The target is a STAS domain-containing protein from Gammaproteobacteria.

Target sequence: MSLLLEREDATLEVVDGNVLTIRGEADFDSAGPLAQAGRHWLADQPENAKVSFDLTGVQIPSSAVLSVLLVWVRSVQRHSLSLQRVALSSALKRLMDITELAPLLPAVETTCVEPMQTPR

Starting minibinder: QSIAELFAEAMKKPKSELREALRRISEAVKRYLEENREELSEFEREVIKIALKRARKFLRKPGDESLEEAKFLLFLLADFILQIPEARREEQ

Predicted starting complex, target first:
Amino acid sequence: MSLLLEREDATLEVVDGNVLTIRGEADFDSAGPLAQAGRHWLADQPENAKVSFDLTGVQIPSSAVLSVLLVWVRSVQRHSLSLQRVALSSALKRLMDITELAPLLPAVETTCVEPMQTPR
Amino acid sequence: QSIAELFAEAMKKPKSELREALRRISEAVKRYLEENREELSEFEREVIKIALKRARKFLRKPGDESLEEAKFLLFLLADFILQIPEARREEQ
Repeated sequence: MSLLLEREDATLEVVDGNVLTIRGEADFDSAGPLAQAGRHWLADQPENAKVSFDLTGVQIPSSAVLSVLLVWVRSVQRHSLSLQRVALSSALKRLMDITELAPLLPAVETTCVEPMQTPR
Repeated sequence: QSIAELFAEAMKKPKSELREALRRISEAVKRYLEENREELSEFEREVIKIALKRARKFLRKPGDESLEEAKFLLFLLADFILQIPEARREEQ
């Protein structure tokens, strides 16, 4: 809906007025700009605004995207926003688990979207 | 040399030089944490402390070829701090 950043390899959009959504391959060249664009948008939200993050569109597991997530969480806390949901790709979820950063995320609804696989 | 300058230089370096870049940024970030402890939130301090801990572990293992880990740590140690609006009040 609202395009905050468009790069050759990745985009950041606000979907439904309150879901920060990354699509594409976010790598180390794009992570800083992605973090900054999301941080600026979050800083403009009124206190207690309900926001969510959708990172399911990130296909390649890059540690840089994890740092983007942490910057956004920090911004939510600093601006007293209400983080409702964080949706992660399976690759990013695995990376969070092995980097020991999962405990730093707030206790919010976290969903993990697997690539299309057999249900069993 | 400021964290911003160290980070900009590190992002231009080849893989073989990322370990040294990480060492230099780690030193600068340690000073930043010590000098700004009361101005940082608990979340920010914990992220920085975890990043420094992982950087020390990475640097103790020479020959480790985890390029992804080195770049991740550079981001956590430098970019995360540079994205903190209050931390950038060096302009005061």

Every structure and binding effect here is computed rather than measured.

## Step 1

Problem: Binder Val47 rests on target Leu70 and Leu104; binder Glu86 has no steady contact. Do Val47→Ile and Glu86→Lys weaken or strengthen the predicted grip?

Solution: They are predicted to weaken it greatly, leaving no reliable pose. Isoleucine may crowd the leucines, though the charge reversal could also matter. The starting design remains the incumbent, the design each step mutates until a variant beats it.

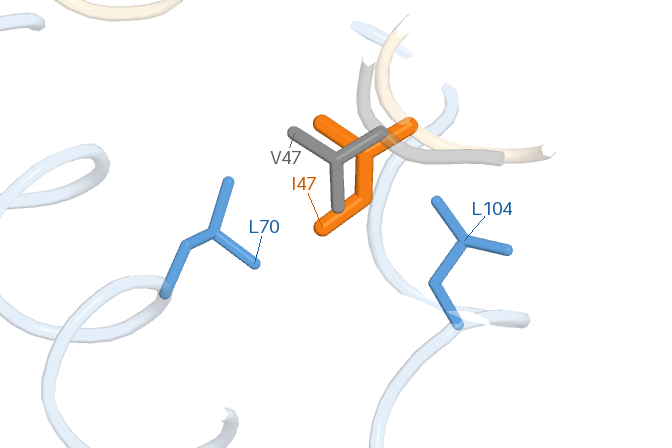
Val47→Ile is shown with the old side chain gray, the new orange, and target Leu70 and Leu104 blue. Throughout, dashed lines are the polar contacts of just the one model drawn; the text counts only contacts that most of the models share.

## Step 2

Problem: Binder Ser41 grazes target Arg78, and binder Glu44 forms salt bridges with target Arg74 and Arg78. Do Ser41→Trp and Glu44→Tyr leave predicted binding better or worse?

Solution: Predicted binding is worse. The pose shifts, with tryptophan brushing target Arg74 and tyrosine lying against it. That packing probably cannot repay the lost salt bridges.

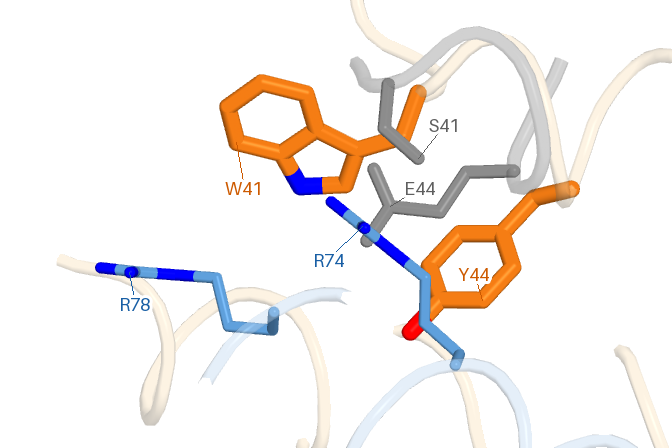
Glu44→Tyr and Ser41→Trp appear with target Arg74 and Arg78.

## Step 3

Problem: Binder Glu44 pairs with those arginines, and binder Lys71 touches target Phe28. If Glu44→Asp and Lys71→Asp were the only changes, would computed binding remain the same?

Solution: No, it is predicted to decrease, and the pose is uncertain. Aspartate keeps glutamate's charge but may lack its reach.

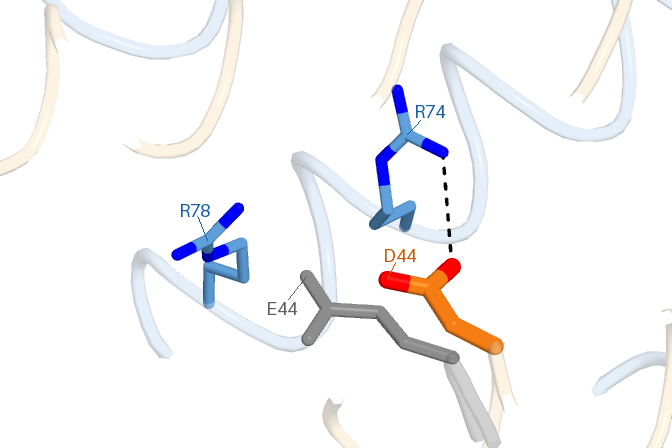
Glu44→Asp appears with target Arg74 and Arg78.

## Step 4

Problem: In binder helix 3, Phe43 covers target Leu70, Val73, Arg74, Gln77 and Leu104. Binder Val47 shares the leucines, and binder Arg54 meets target Thr99. Is weaker binding expected from Phe43→His, Val47→Met and Arg54→Leu?

Solution: Yes, much weaker binding is predicted, without a dependable pose. Polar histidine plausibly suits this largely greasy patch poorly.

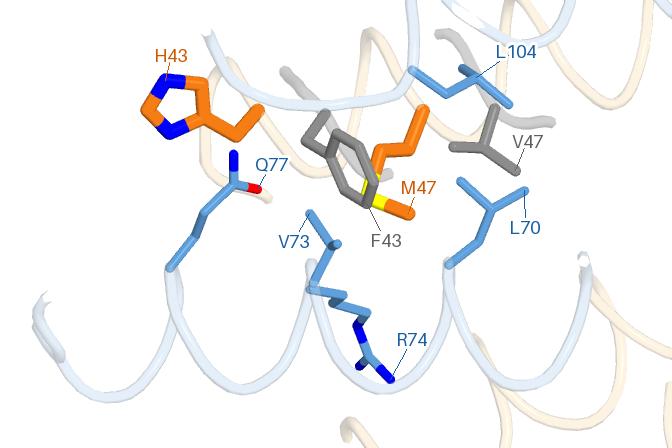
Phe43→His and Val47→Met appear with target Leu70, Val73 and Leu104.

## Step 5

Problem: Binder Glu44 bridges the target arginines, while binder Ile84 skims target Arg74. Do Glu44→Gln and Ile84→Thr weaken or strengthen the modelled grip?

Solution: They sharply weaken the predicted grip, and no clear pose emerges. Glutamine has glutamate's size without its charge, suggesting that charge matters, although threonine may share the blame.

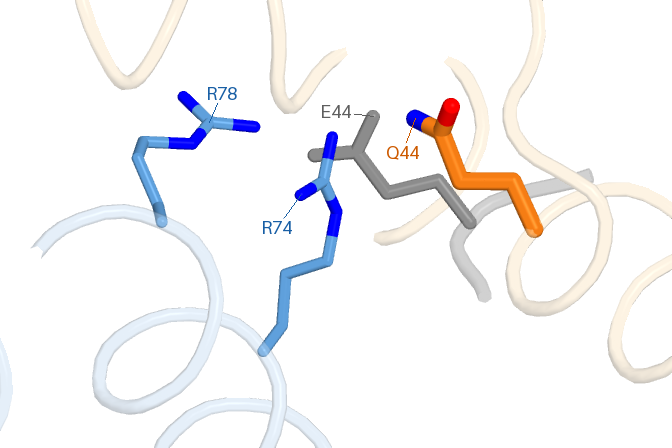
Glu44→Gln appears with target Arg74 and Arg78.

## Step 6

Problem: Binder Glu44 and Arg54 meet the target's arginines and Thr99, respectively; binder Pro85 has no steady partner. Do Glu44→Val, Arg54→Ala and Pro85→Ile leave computed binding better or worse?

Solution: Far worse, by prediction. With the pose unresolved, losing the salt bridges is only a likely cause.

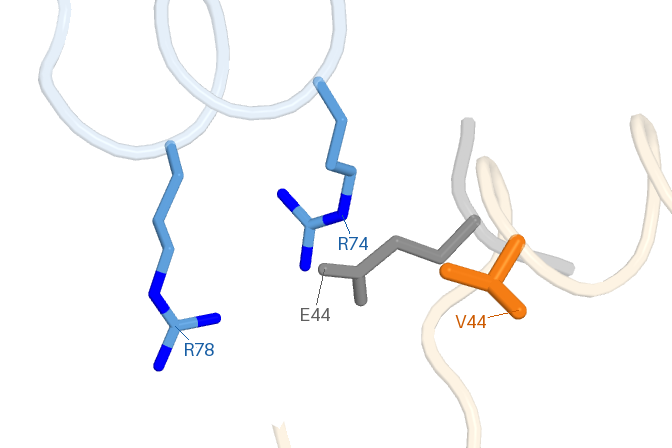
Glu44→Val appears with target Arg74 and Arg78.

## Step 7

Problem: Binder Val47 touches target Leu70 and Leu104, binder Asp79 grazes target Gly32, and binder Leu82 makes no lasting contact. With Val47→Ala, Asp79→Tyr and Leu82→Glu, would predicted binding remain the same?

Solution: No, computed binding decreases. The placement is doubtful, but alanine may leave a gap beside the leucines.

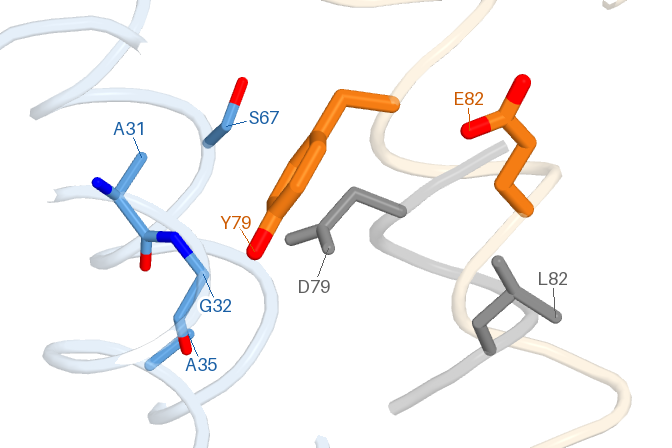
Asp79→Tyr and Leu82→Glu appear with target Ala31, Gly32, Ala35 and Ser67.

## Step 8

Problem: Binder Gln83 hydrogen-bonds to target Arg39 and touches target Val71. Binder Glu44 pairs with target Arg74 and Arg78, and binder Ile84 skims the former. Is weaker binding expected from Glu44→Ala, Gln83→Leu and Ile84→Leu?

Solution: Yes, far weaker binding is expected, with no trustworthy pose. Removing the acid may again be responsible, but no mutation is isolated.

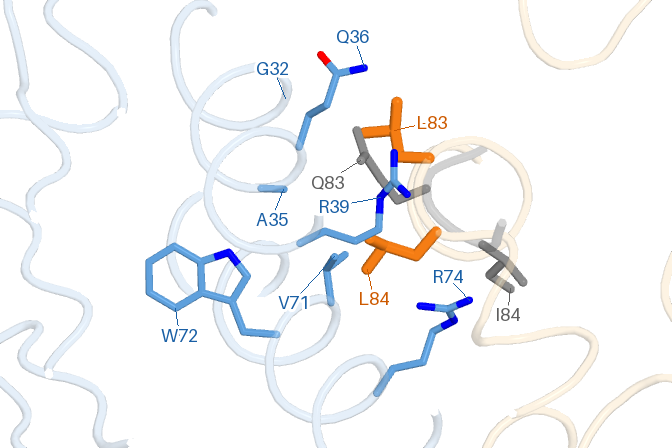
Gln83→Leu and Ile84→Leu are laid onto the earlier pose, with target Arg39, Val71 and Arg74.

## Step 9

Problem: Binder Lys71 leans on target Phe28, which binder Met11 grazes; binder Glu39 has no steady contact. Do Met11→Leu, Glu39→Ala and Lys71→Met weaken or strengthen the predicted grip?

Solution: They weaken the modelled grip. No reliable pose results, so contacts cannot explain why.

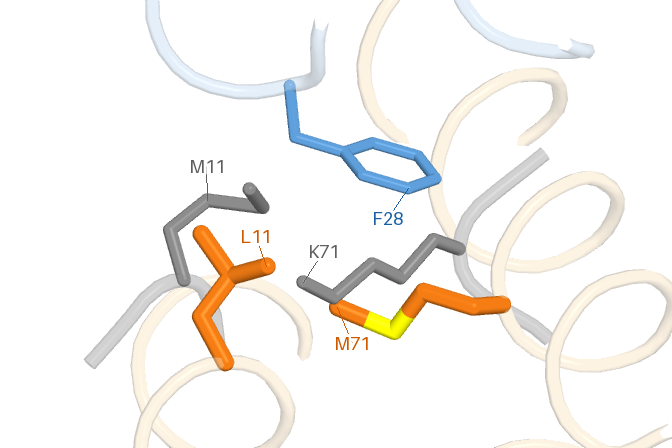
Lys71→Met and Met11→Leu appear with target Phe28.

## Step 10

Problem: In binder helix 4, Phe72 sits against target Ser63, Leu66, Thr99 and Leu101. Binder Gln83 meets target Arg39 and Val71, and binder Ile84 skims target Arg74. Do Phe72→Arg, Gln83→Tyr and Ile84→Leu leave modelled binding better or worse?

Solution: Predicted binding is much worse and the pose unsettled. Placing arginine's charge among leucines is probably costly.

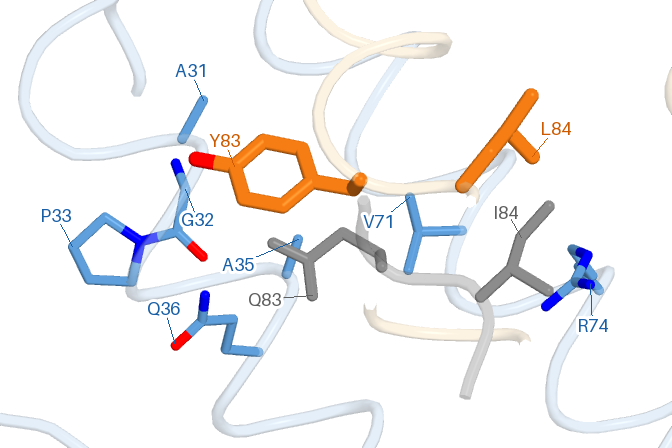
Gln83→Tyr and Ile84→Leu appear with target Ala35, Val71 and Arg74.

## Step 11

Problem: Binder Phe43 covers the patch around target Leu70, and binder Phe75 touches target Phe28, Ala31 and Ser67. With Phe43→Leu and Phe75→Ala, would computed binding remain the same?

Solution: No, it is predicted to fall steeply, without a convincing pose. Removing both rings likely sacrifices too much nonpolar contact.

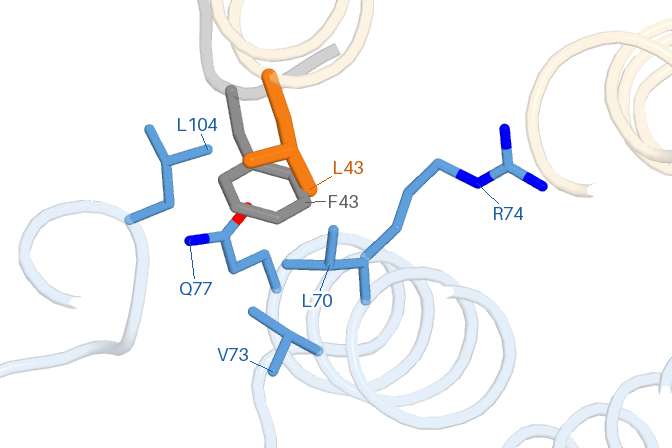
Phe43→Leu appears with target Leu70, Val73 and Leu104.

## Step 12

Problem: Binder Glu44 holds target Arg74 and Arg78, while binder Phe75 lies against target Phe28, Ala31 and Ser67. Is weaker binding expected from Glu44→Trp and Phe75→Trp?

Solution: Yes, weaker binding is predicted. In a shifted pose, binder Trp44 contacts target Leu70, Val71 and Arg74, but binder Trp75 only brushes target Ser63. The lost salt bridges and ring packing apparently outweigh the gains.

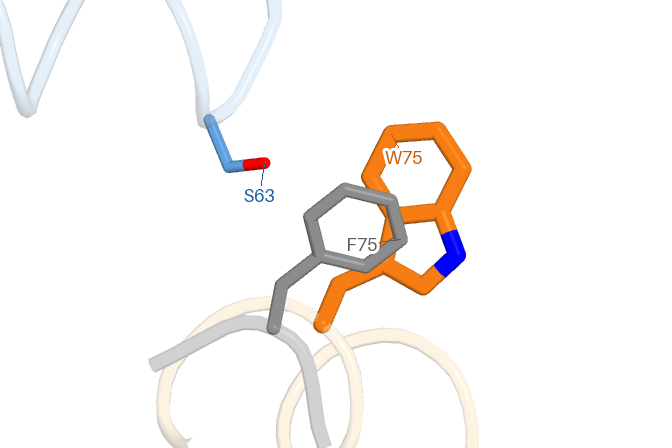
Phe75→Trp appears with target Ser63, the old binder laid onto the new pose.

## Step 13

Problem: Binder Phe43, Glu44 and, marginally, Ile84 all touch target Arg74. Do Phe43→His, Glu44→Gln and Ile84→Trp weaken or strengthen the modelled grip?

Solution: They greatly weaken the predicted grip and leave the pose in doubt, plausibly because a nonpolar ring and its neighbouring charge disappear together.

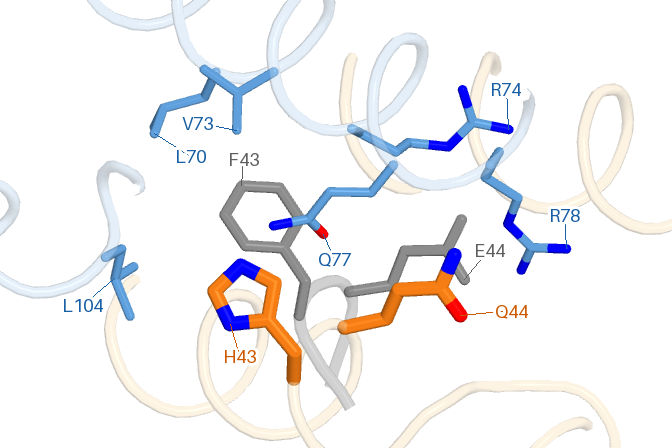
Phe43→His and Glu44→Gln are laid onto the earlier pose, with target Leu70, Arg74 and Arg78.

## Step 14

Problem: Binder Met11 grazes target Phe28; binder Gln83 hydrogen-bonds to target Arg39 and touches target Val71. Do Met11→Gln and Gln83→Leu leave computed binding better or worse?

Solution: Far better, by prediction, and this variant becomes the incumbent. Binder Gln11 still only grazes target Phe28, whereas binder Leu83 nestles against target Ala31, Ala35, Ser67 and Val71. The pose shifts, bringing binder Phe7, Glu46 and Ile50 onto target Phe28, Leu104 and Glu100, respectively, while binder Glu44 loses its bridge to target Arg78.

Leucine probably suits these small, mostly nonpolar residues better than glutamine does, though its effect is not isolated. It also appears in Step 8, where the accompanying mutations may mask a benefit.

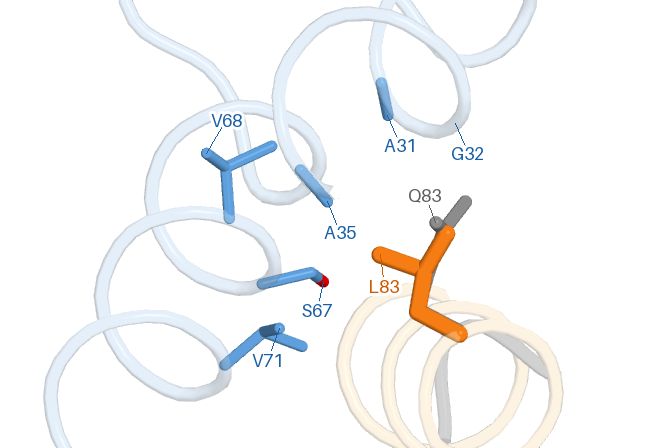
Gln83→Leu appears with target Ala31, Ala35, Ser67 and Val71, the old binder laid onto the new pose.

## Step 15

Problem: Binder Phe72 now touches target Ser63, Leu66, Leu95, Ile98 and Thr99. Binder Asp79 meets target Phe28 and hydrogen-bonds to target Ser67; binder Ile84 skims target Arg74. With Phe72→Arg, Asp79→Arg and Ile84→Val, would predicted binding remain the same?

Solution: No, computed binding drops sharply. Binder Arg72 keeps only target Leu95, binder Arg79 hydrogen-bonds to the backbone of target Phe28 instead of the serine, and valine stays marginal. Lost packing at position 72 is a plausible cause, consistent with Step 10.

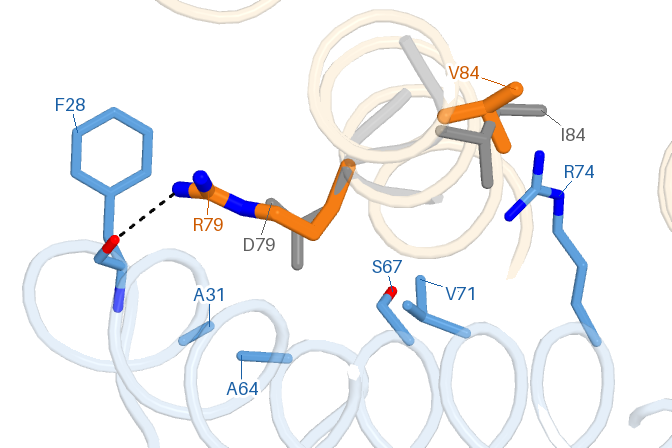
Asp79→Arg and Ile84→Val appear with target Phe28, Ser67 and Arg74.

## Step 16

Problem: Binder Glu46 touches target Leu104, binder Glu69 has no steady partner, and binder Phe72 lies between target Ser63 and a mostly nonpolar cluster. Is weaker binding expected from Glu46→Gln, Glu69→His and Phe72→His?

Solution: No, better binding is predicted, and all three mutations join the incumbent. Binder Gln46 keeps target Leu104, and binder His69 reaches target Ile98. Binder His72 retains target Leu95 and forms hydrogen bonds to target Ser63, one involving backbone. Farther away, binder Glu90 and Glu91 gain contact with target His40 and Arg78, respectively.

Histidine may suit position 72 by offering a compact ring and hydrogen bonding without arginine's fixed charge, but the three mutations share the credit.

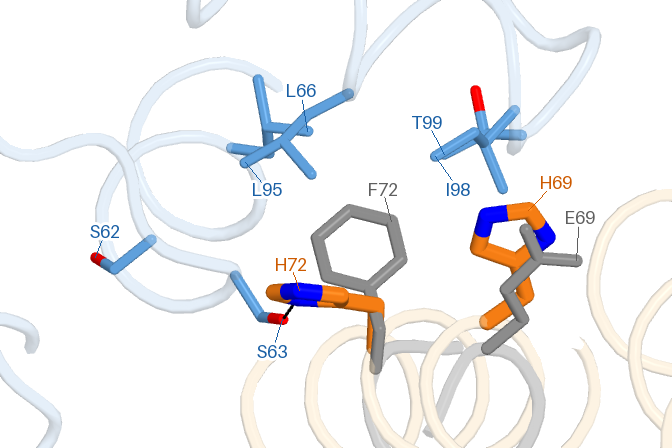
Phe72→His and Glu69→His appear with target Ser63, Leu95 and Ile98.

## Step 17

Problem: Binder Asp79 touches target Phe28 and hydrogen-bonds to target Ser67; binder Ile84 now lacks steady contact. Do Asp79→Phe and Ile84→Val weaken or strengthen the predicted grip?

Solution: They severely weaken the modelled grip. Phenylalanine contacts target Phe28, Ala64 and Ser67 without the hydrogen bond, valine finds no partner, and binder Leu76 loses target Leu70. The serine bond may be important, although Step 15, which also loses it, likewise includes Ile84→Val.

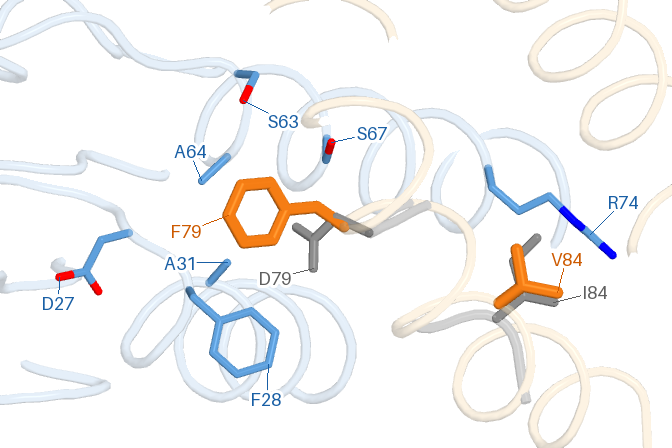
Asp79→Phe and Ile84→Val appear with target Phe28, Ala64, Ser67 and Arg74.

## Step 18

Problem: Binder Gln11 brushes target Phe28, and binder Val47 rests on target Leu70 and Leu104. Do Gln11→Ile and Val47→Tyr leave modelled binding better or worse?

Solution: Predicted binding is far worse, with no secure pose. Tyrosine is probably too bulky for a site where larger and smaller replacements alike accompany losses.

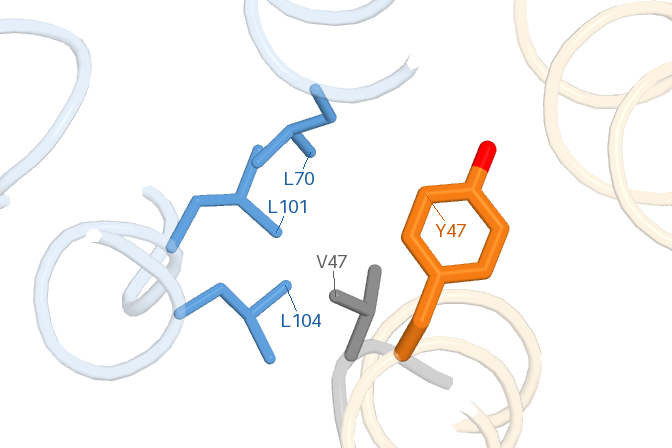
Val47→Tyr appears with target Leu70, Leu101 and Leu104.

## What the predictions favor

The best design comes from Step 16 and carries Met11→Gln, Glu46→Gln, Glu69→His, Phe72→His and Gln83→Leu. It is predicted to bind far better than the start, with a confidently modelled interface.

Final sequence: QSIAELFAEAQKKPKSELREALRRISEAVKRYLEENREELSEFERQVIKIALKRARKFLRKPGDESLEHAKHLLFLLADFILLIPEARREEQ

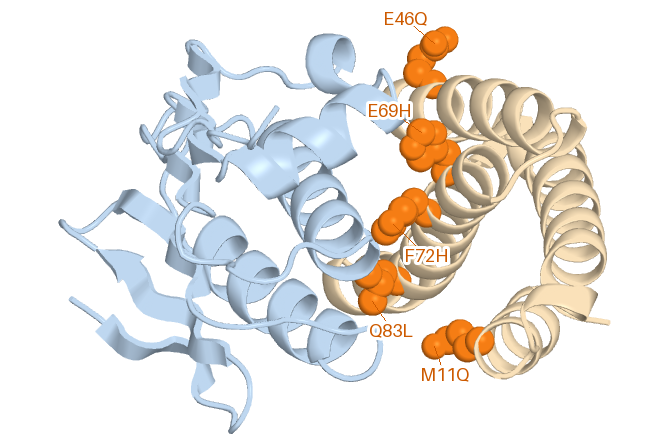
The final complex shows the target pale blue, the binder pale orange and the mutated side chains as orange spheres.

Binder helices 3 and 4 carry most of the interface. Because every step combines mutations, the preferences at single positions are inferences.

On helix 3, the predictions favor aromatic Phe43 and compact Val47 against target Leu70 and Leu104, with a long acidic side chain, binder Glu44, reaching target Arg74. On helix 4, they favor nonpolar Leu83 against target Ala35 and Val71, and binder Phe75 against target Phe28. They also favor polar partners for the target's serines: binder His72 for Ser63 and binder Asp79 for Ser67.

They disfavor shortening or neutralizing binder Glu44, resizing Val47, replacing Phe43 or Phe75, putting arginine at 72, and exchanging Asp79 for a bulky side chain.